Engineer: The site on this DUF177 domain-containing protein mixes greasy helical side chains with acidic surroundings. How does a minibinder cover the first while accommodating the second?

The target sequence is MLLKVQELVSRQQPLELQGTLDMTDMFRNSPEYSPLEPMKYDLVAEAADDRILVSGNLTCNVRMQCSRCLDIFDENVQLSFEEQFRIAKDGEAELNEDDEAVLVTEERIDLSPYLAQELVVQLPYAPLCSEDCKGLCPDCGINLNEQSCGCNTGKVDIRMAALQDWFKSQKE

The starting binder is NEYELTEEEEEELEEIAKEVREYYKKLMSGKKYSREARILIYQLLILLKFLFGGDPGEYRRPFFFKIKRLYRRLKREIRKQQ

Computed backbone of the complex, before any changes:
């Protein structure tokens, strides 16, 4: 989706941008995440001095695989988007240690990659179906959230016991 | 083409990835980071996951620059704690 800088500047008023972005290719090699539909965006762009401000809302339903119990669950991801773009001056290099704005050298800005990265940064690195997911039994592989098993009766792996204590201290 | 990283940028990306993975290892072994630093570590990890393991195609350069911005923020946050 292209934002035409000169048109935005000549308007001298905010521009509303609404539509969808297909995220399928982005997730091709990340099977633990699957977009159920194109991401919806509702944005406002405006020029201010040498900057272009784009803000608004993104929404995407994403199917995820729990990293502990491997169950499939769906999450409605709703985000705010805020980004600044600055048009490079003649001879200006990408110097941005103190400036968080995205430096652009063209009169057209493709917003698609910036929308896509905003969804990606909000995805959990290790998805969990719930904060207190018990995961799979290490011996028989059943889902401990749905049932219990007789594995490990009287025998607890010291490494598992220490990990369980750590999780209890974090959640309780 | 315009989506490819230069050889120097690829080297920088690899170094960032190595350092972020080290921060993650320290986090998982109990090192305490500020809330902001922990958020940045996870954001960097997932961006790197998609960039190295996915096929971002034309999004490769914008993702690289986002990673650089977040990495600079992470380094600043860590310096604040020293």
């Amino acid at each position: 989706m292209l934002l035409k800088v000169q048109e935005l500047v000549s308007r001298q008023q905010p521009l509303e941008l609404q539509g969808t972005l297909d995220m399928t290719d982005m997730f091709r090699n990340s099977p633990e995440y699957s977009p159920l539909e194109p991401m919806k965006y509702d944005l406002v762009a405006e020029a201010a001095d040498d900057r272009i401000l784009v803000s608004g809302n993104l929404t995407c339903n994403v199917r995820m695989q729990c990293s502990r119990c491997l169950d499939i669950f769906d999450e409605n991801v709703q985000l705010s988007f805020e980004e600044q773009f600055r048009i490079a001056k003649d001879g200006e290099a990408e110097l941005n240690e103190d400036d968080e704005a995205v430096l652009v050298t063209e009169e057209r800005i493709d917003l698609s990659p910036y929308l896509a990265q905003e969804l990606v940064v909000q995805l959990p690195y290790a998805p969990l179906c719930s904060e207190d997911c018990k995961g799979l039994c290490p011996d028989c592989g059943i889902n401990l959230n749905e049932q219990s098993c007789g594995c490990n009766t009287g025998k607890v792996d010291i490494r598992m016991a220490a990990l369980q204590d750590w999780f209890k201290s974090q959640k309780e | 083409n315009e989506y490819e990283l230069t050889e120097e940028e690829e080297e920088e990306l690899e170094e960032i990835a190595k350092e972020v993975r080290e921060y993650y290892k320290k986090l998982m072994s109990g090192k305490k980071y500020s809330r902001e630093a922990r958020i940045l570590i996870y954001q960097l990890l997932i961006l790197l996951k998609f960039l190295f393991g996915g096929d971002p195609g034309e999004y490769r350069r914008p993702f690289f620059f986002k990673i650089k911005r977040l990495y600079r923020r992470l380094k600043r946050e860590i310096r604040k704690q020293q």

Analyst: Binder helices 2 and 3 lie across the target's nonpolar M26, F27, V120 and V121, while lysines and arginines meet its glutamates. Every structure and binding effect here is inferred by computation, not observed.

Engineer: What does I46V/F50S/F63T do to the binder?

Analyst: The modelled interaction gets much weaker, with no reliable pose. I46, F50 and F63 originally converge on target V120, and both phenylalanines also cover M26. Shrinking all three and adding hydroxyls probably leaves that greasy surface poorly covered.

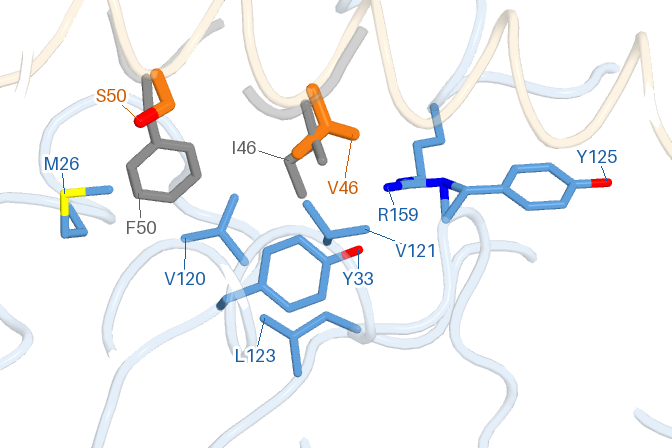
F50S and I46V near target M26, Y33 and V120, with old side chains gray, new ones orange and target residues blue. The close-ups each come from a single predicted structure, whose polar contacts are dashed; the discussion ignores those that don't recur across predictions.

Engineer: And Y42V/F50Y?

Analyst: It underperforms badly in silico, again without a dependable placement. Y42 only grazes target Y125, whereas F50 nestles among target M26, F27, S30, Y33, V120 and L123. An added hydroxyl may be hard to bury there, though Y42V could also contribute.

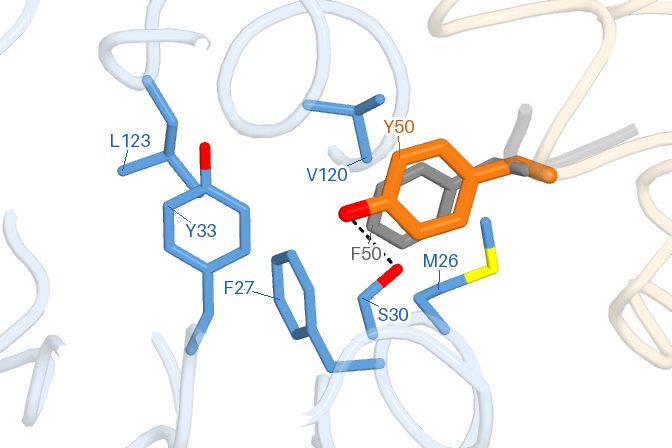
F50Y with target M26, F27, Y33 and V120.

Engineer: How does L47H/R72Q fare?

Analyst: Far below the starting design in silico, and no trustworthy complex emerges. L47 in helix 2 rests against target V120 and V121, while R72 just brushes target N96 and E97. A polar ring facing valines is the likelier problem.

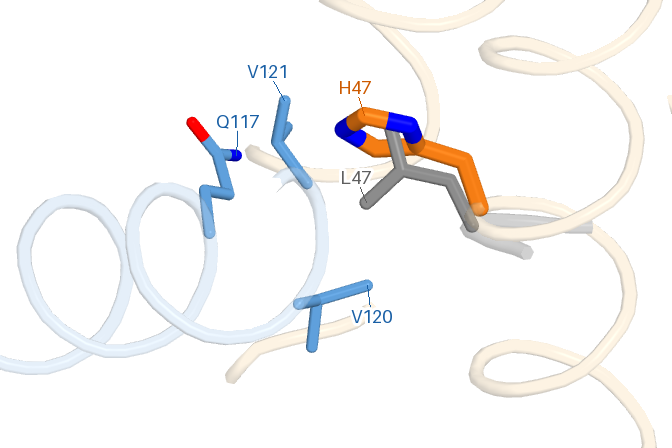
L47H beside target Q117, V120 and V121.

Engineer: What about F50I/K66G/R69W?

Analyst: The modelled interaction weakens. I50 keeps target M26 and F27 but loses the rest of the ring's contacts. G66 hardly reaches target Q117, and W69 leans on target D99 and E100, giving up arginine's salt bridge to E83. Glycine may also loosen helix 3, so the cause is unresolved.

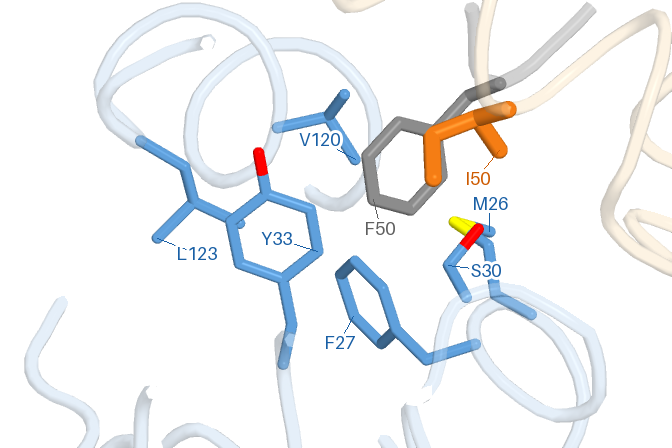
F50I among target M26, F27, Y33 and L123.

Engineer: What happens with Y42A/F63Q/K66T?

Analyst: This mutant underperforms by a wide margin in silico. The pose shifts, and Q63 retains only target Q117, abandoning M26, A116 and V120. A42 loses a faint touch on target Y125. T66 gains a hydrogen bond to Q117, which apparently cannot replace the lost nonpolar contact.

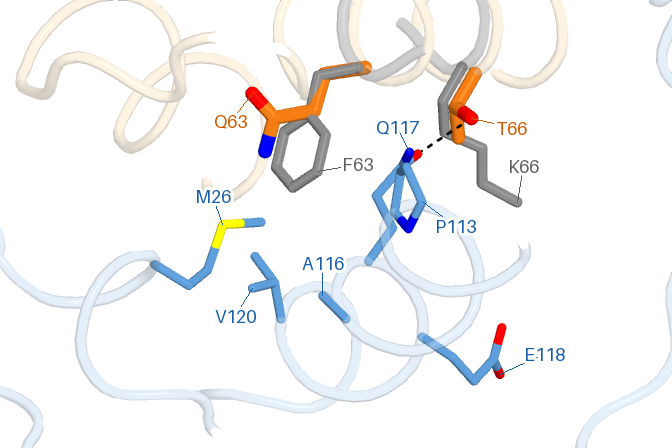
F63Q and K66T near target M26, Q117 and V120.

Engineer: And K66Y/R73H, both in helix 3?

Analyst: The modelled interaction is about the same, so the starting sequence remains the working design. Y66 keeps target Q117 and adds V121, while H73 hydrogen-bonds to target E100 in place of a salt bridge. Either both positions are tolerant or the effects cancel.

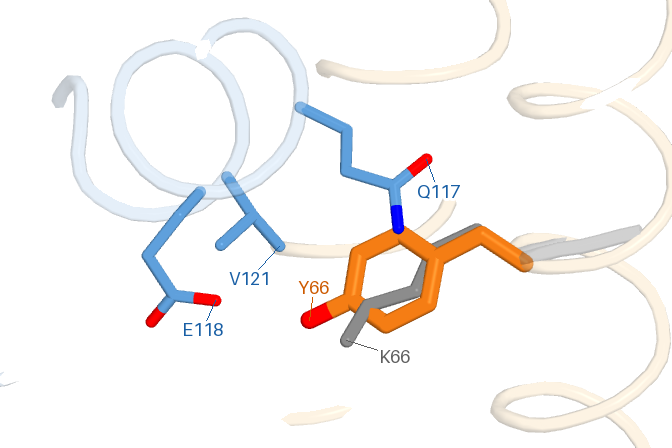
K66Y with target Q117, E118 and V121.

Engineer: What comes of Y24H/G53A?

Analyst: It outperforms the start in silico and becomes the working design. H24 in helix 1 drops a marginal contact with target Y125, A53 keeps the backbone hydrogen bond to target N29, and L47 slips off target V120. These contacts don't explain the gain. Alanine may steady the end of helix 2, but neither change is isolated.

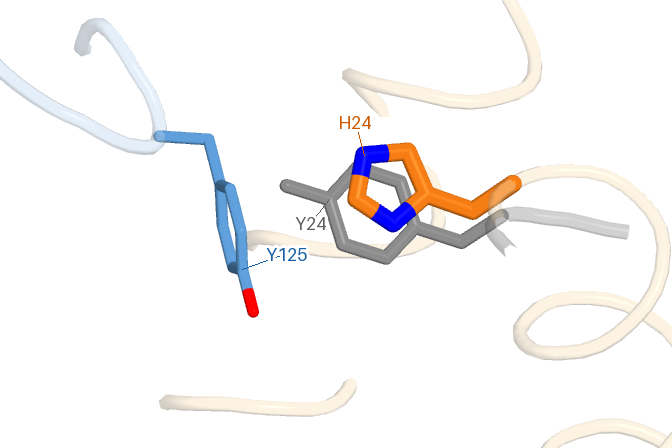
Y24H beside target Y125.

Engineer: Building on that, L45H/I46L?

Analyst: The modelled interaction becomes far weaker. H45 still touches target Y125, but L46 loses target V120 and V121, keeping L123 and Y125. Isoleucine's branching may fit better here, or histidine may be too polar a neighbor. New contacts between binder H24 and Y125 don't rescue it.

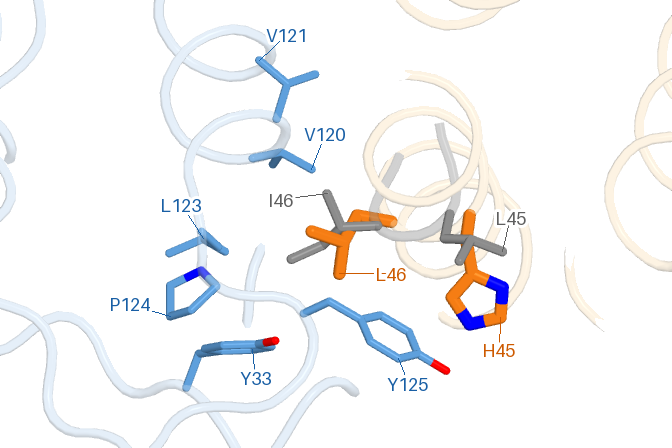
I46L and L45H near target V120, V121, L123 and Y125.

Engineer: And L45F/L47V?

Analyst: In silico, it underperforms heavily. F45 and V47 keep their respective target partners, Y125 and V121, but the unchanged I46 between them loses target V121 and L123. Resizing its neighbors probably disturbs how helix 2 sits, even though both replacements are hydrophobic.

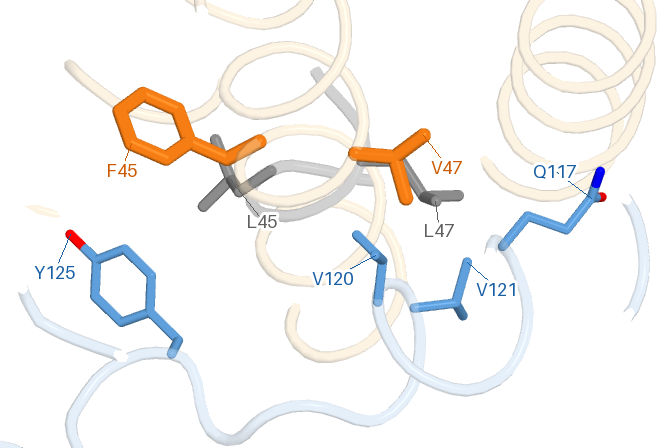
L47V and L45F with target V120, V121 and Y125.

Engineer: What does E4A/E58S/K66R give?

Analyst: An essentially unchanged modelled interaction, so it isn't kept. Binder positions 4 and 58 have no lasting target contact before or after. R66 does what lysine does in the working design, lying along target Q117 and pairing with E118, as suits another long, positive side chain.

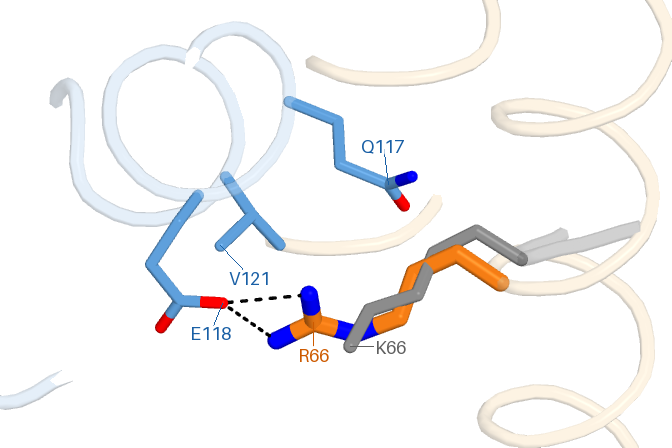
K66R beside target Q117 and E118.

Engineer: How about A53L/Y59V?

Analyst: It underperforms the working design in silico. L53 preserves the backbone bond to target N29. In helix 3, Y59 spans target M26, S112, P113 and A116, but valine reaches only P113. That lost coverage is the more plausible cause.

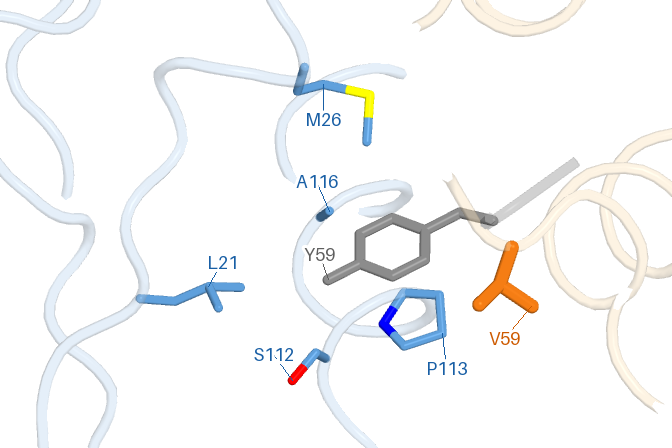
Y59V near target M26, S112, P113 and A116.

Engineer: And I46Y/F50A?

Analyst: The modelled interaction weakens drastically, leaving no credible pose. Alanine removes the ring that meets target F27 and Y33, while tyrosine may crowd the space isoleucine fills by target V120 and V121. Extra bulk one helical turn away doesn't appear to substitute for F50.

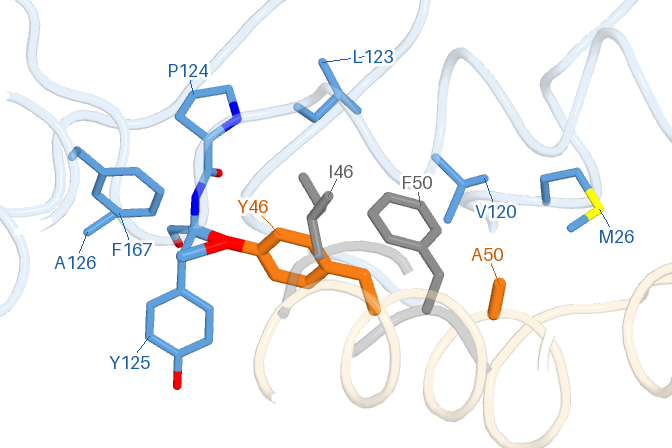
I46Y and F50A with target M26, V120, L123 and Y125.

Engineer: What is the result of K25R/D55I/F65L?

Analyst: The modelled interaction gets stronger, making this the working design. In the loop after helix 2, D55 contacts target M26 and F27 and hydrogen-bonds to N29 and S30; I55 touches only M26. Meanwhile binder G54 gains a backbone bond to N29, and P56 meets target D25. Removing a charge beside nonpolar residues may outweigh the lost bonds. Binder R25 stays off the target and L65 keeps target E94, but no change can take sole credit.

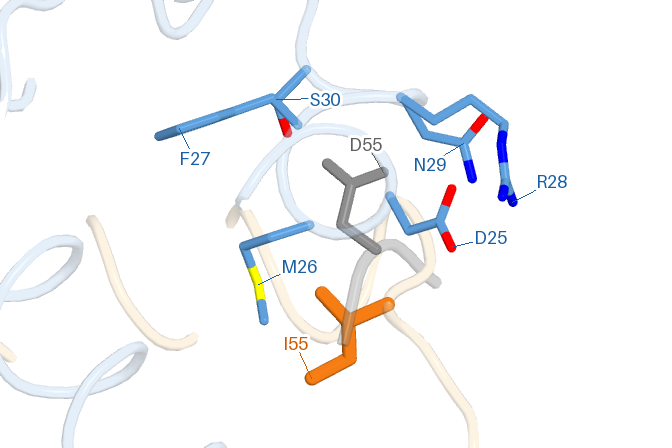
D55I with target D25, M26, F27, N29 and S30.

Engineer: What about E2P/R38E/R73E?

Analyst: It performs on a par in silico and isn't carried forward. P2 removes a like charge near target E106, E73 forfeits the salt bridge to target E100, and position 38 stays out of contact. Those effects may offset each other, or both may be minor.

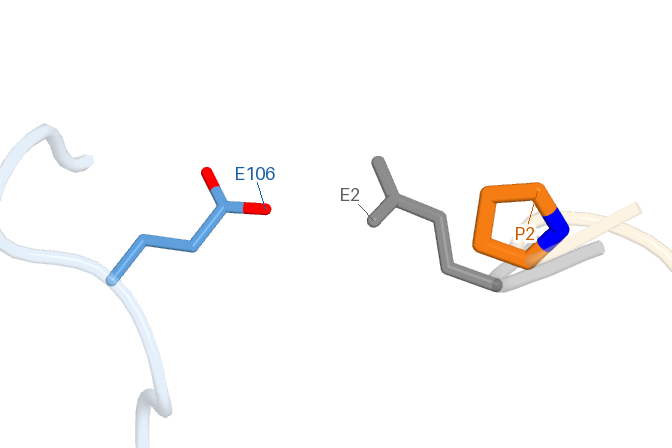
E2P near target E106.

Engineer: And K32P/A53G?

Analyst: The modelled interaction holds about level, so the working design stays. Binder position 32 has no regular target partner either way. G53 loses alanine's side-chain contact with target N29 but keeps the backbone bond, suggesting alanine is dispensable in this background.

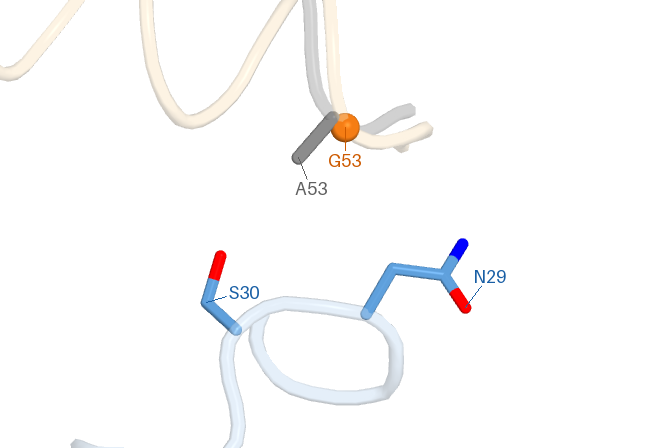
A53G beside target N29 and S30.

Engineer: Which design comes out best overall?

Analyst: The one carrying Y24H/K25R/G53A/D55I/F65L. It far outperforms the start in silico, with a confidently predicted interface.

Its sequence is NEYELTEEEEEELEEIAKEVREYHRKLMSGKKYSREARILIYQLLILLKFLFAGIPGEYRRPFFLKIKRLYRRLKREIRKQQ

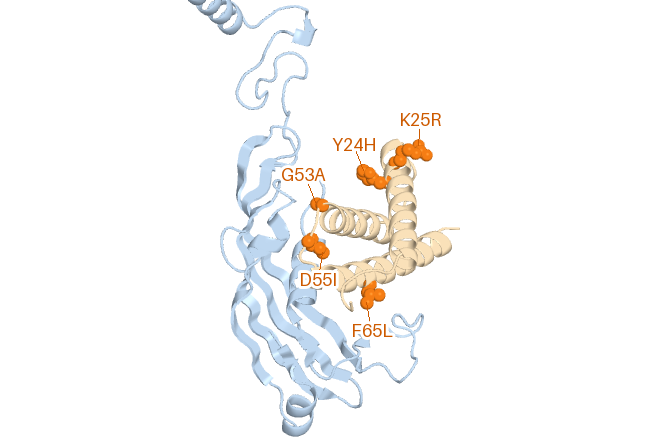
The whole final complex, with the target pale blue, the binder pale orange and side chains differing from the start as orange spheres.

Engineer: So what does this target want from a binder?

Analyst: The predictions favor a closely fitted hydrophobic center: phenylalanines at binder positions 50 and 63 over target M26 and V120, isoleucine at 46 and leucine at 47 against V120 and V121, and leucine at 45 beside Y125. They also favor a broad ring at 59, reaching from target M26 to P113. Around binder positions 53 to 55, they favor backbone hydrogen bonds to target N29, with a nonpolar residue at 55.

The charged rim looks more forgiving. The best design pairs K49 with target E32 and R69 with target E83, but 66 accepts lysine, arginine or tyrosine, and the salt bridge at 73 appears optional. Because changes come in groups, each preference is an inference. Overall, the predictions favor avoiding polar or smaller residues in the center, and even similar hydrophobic swaps at 45 to 47.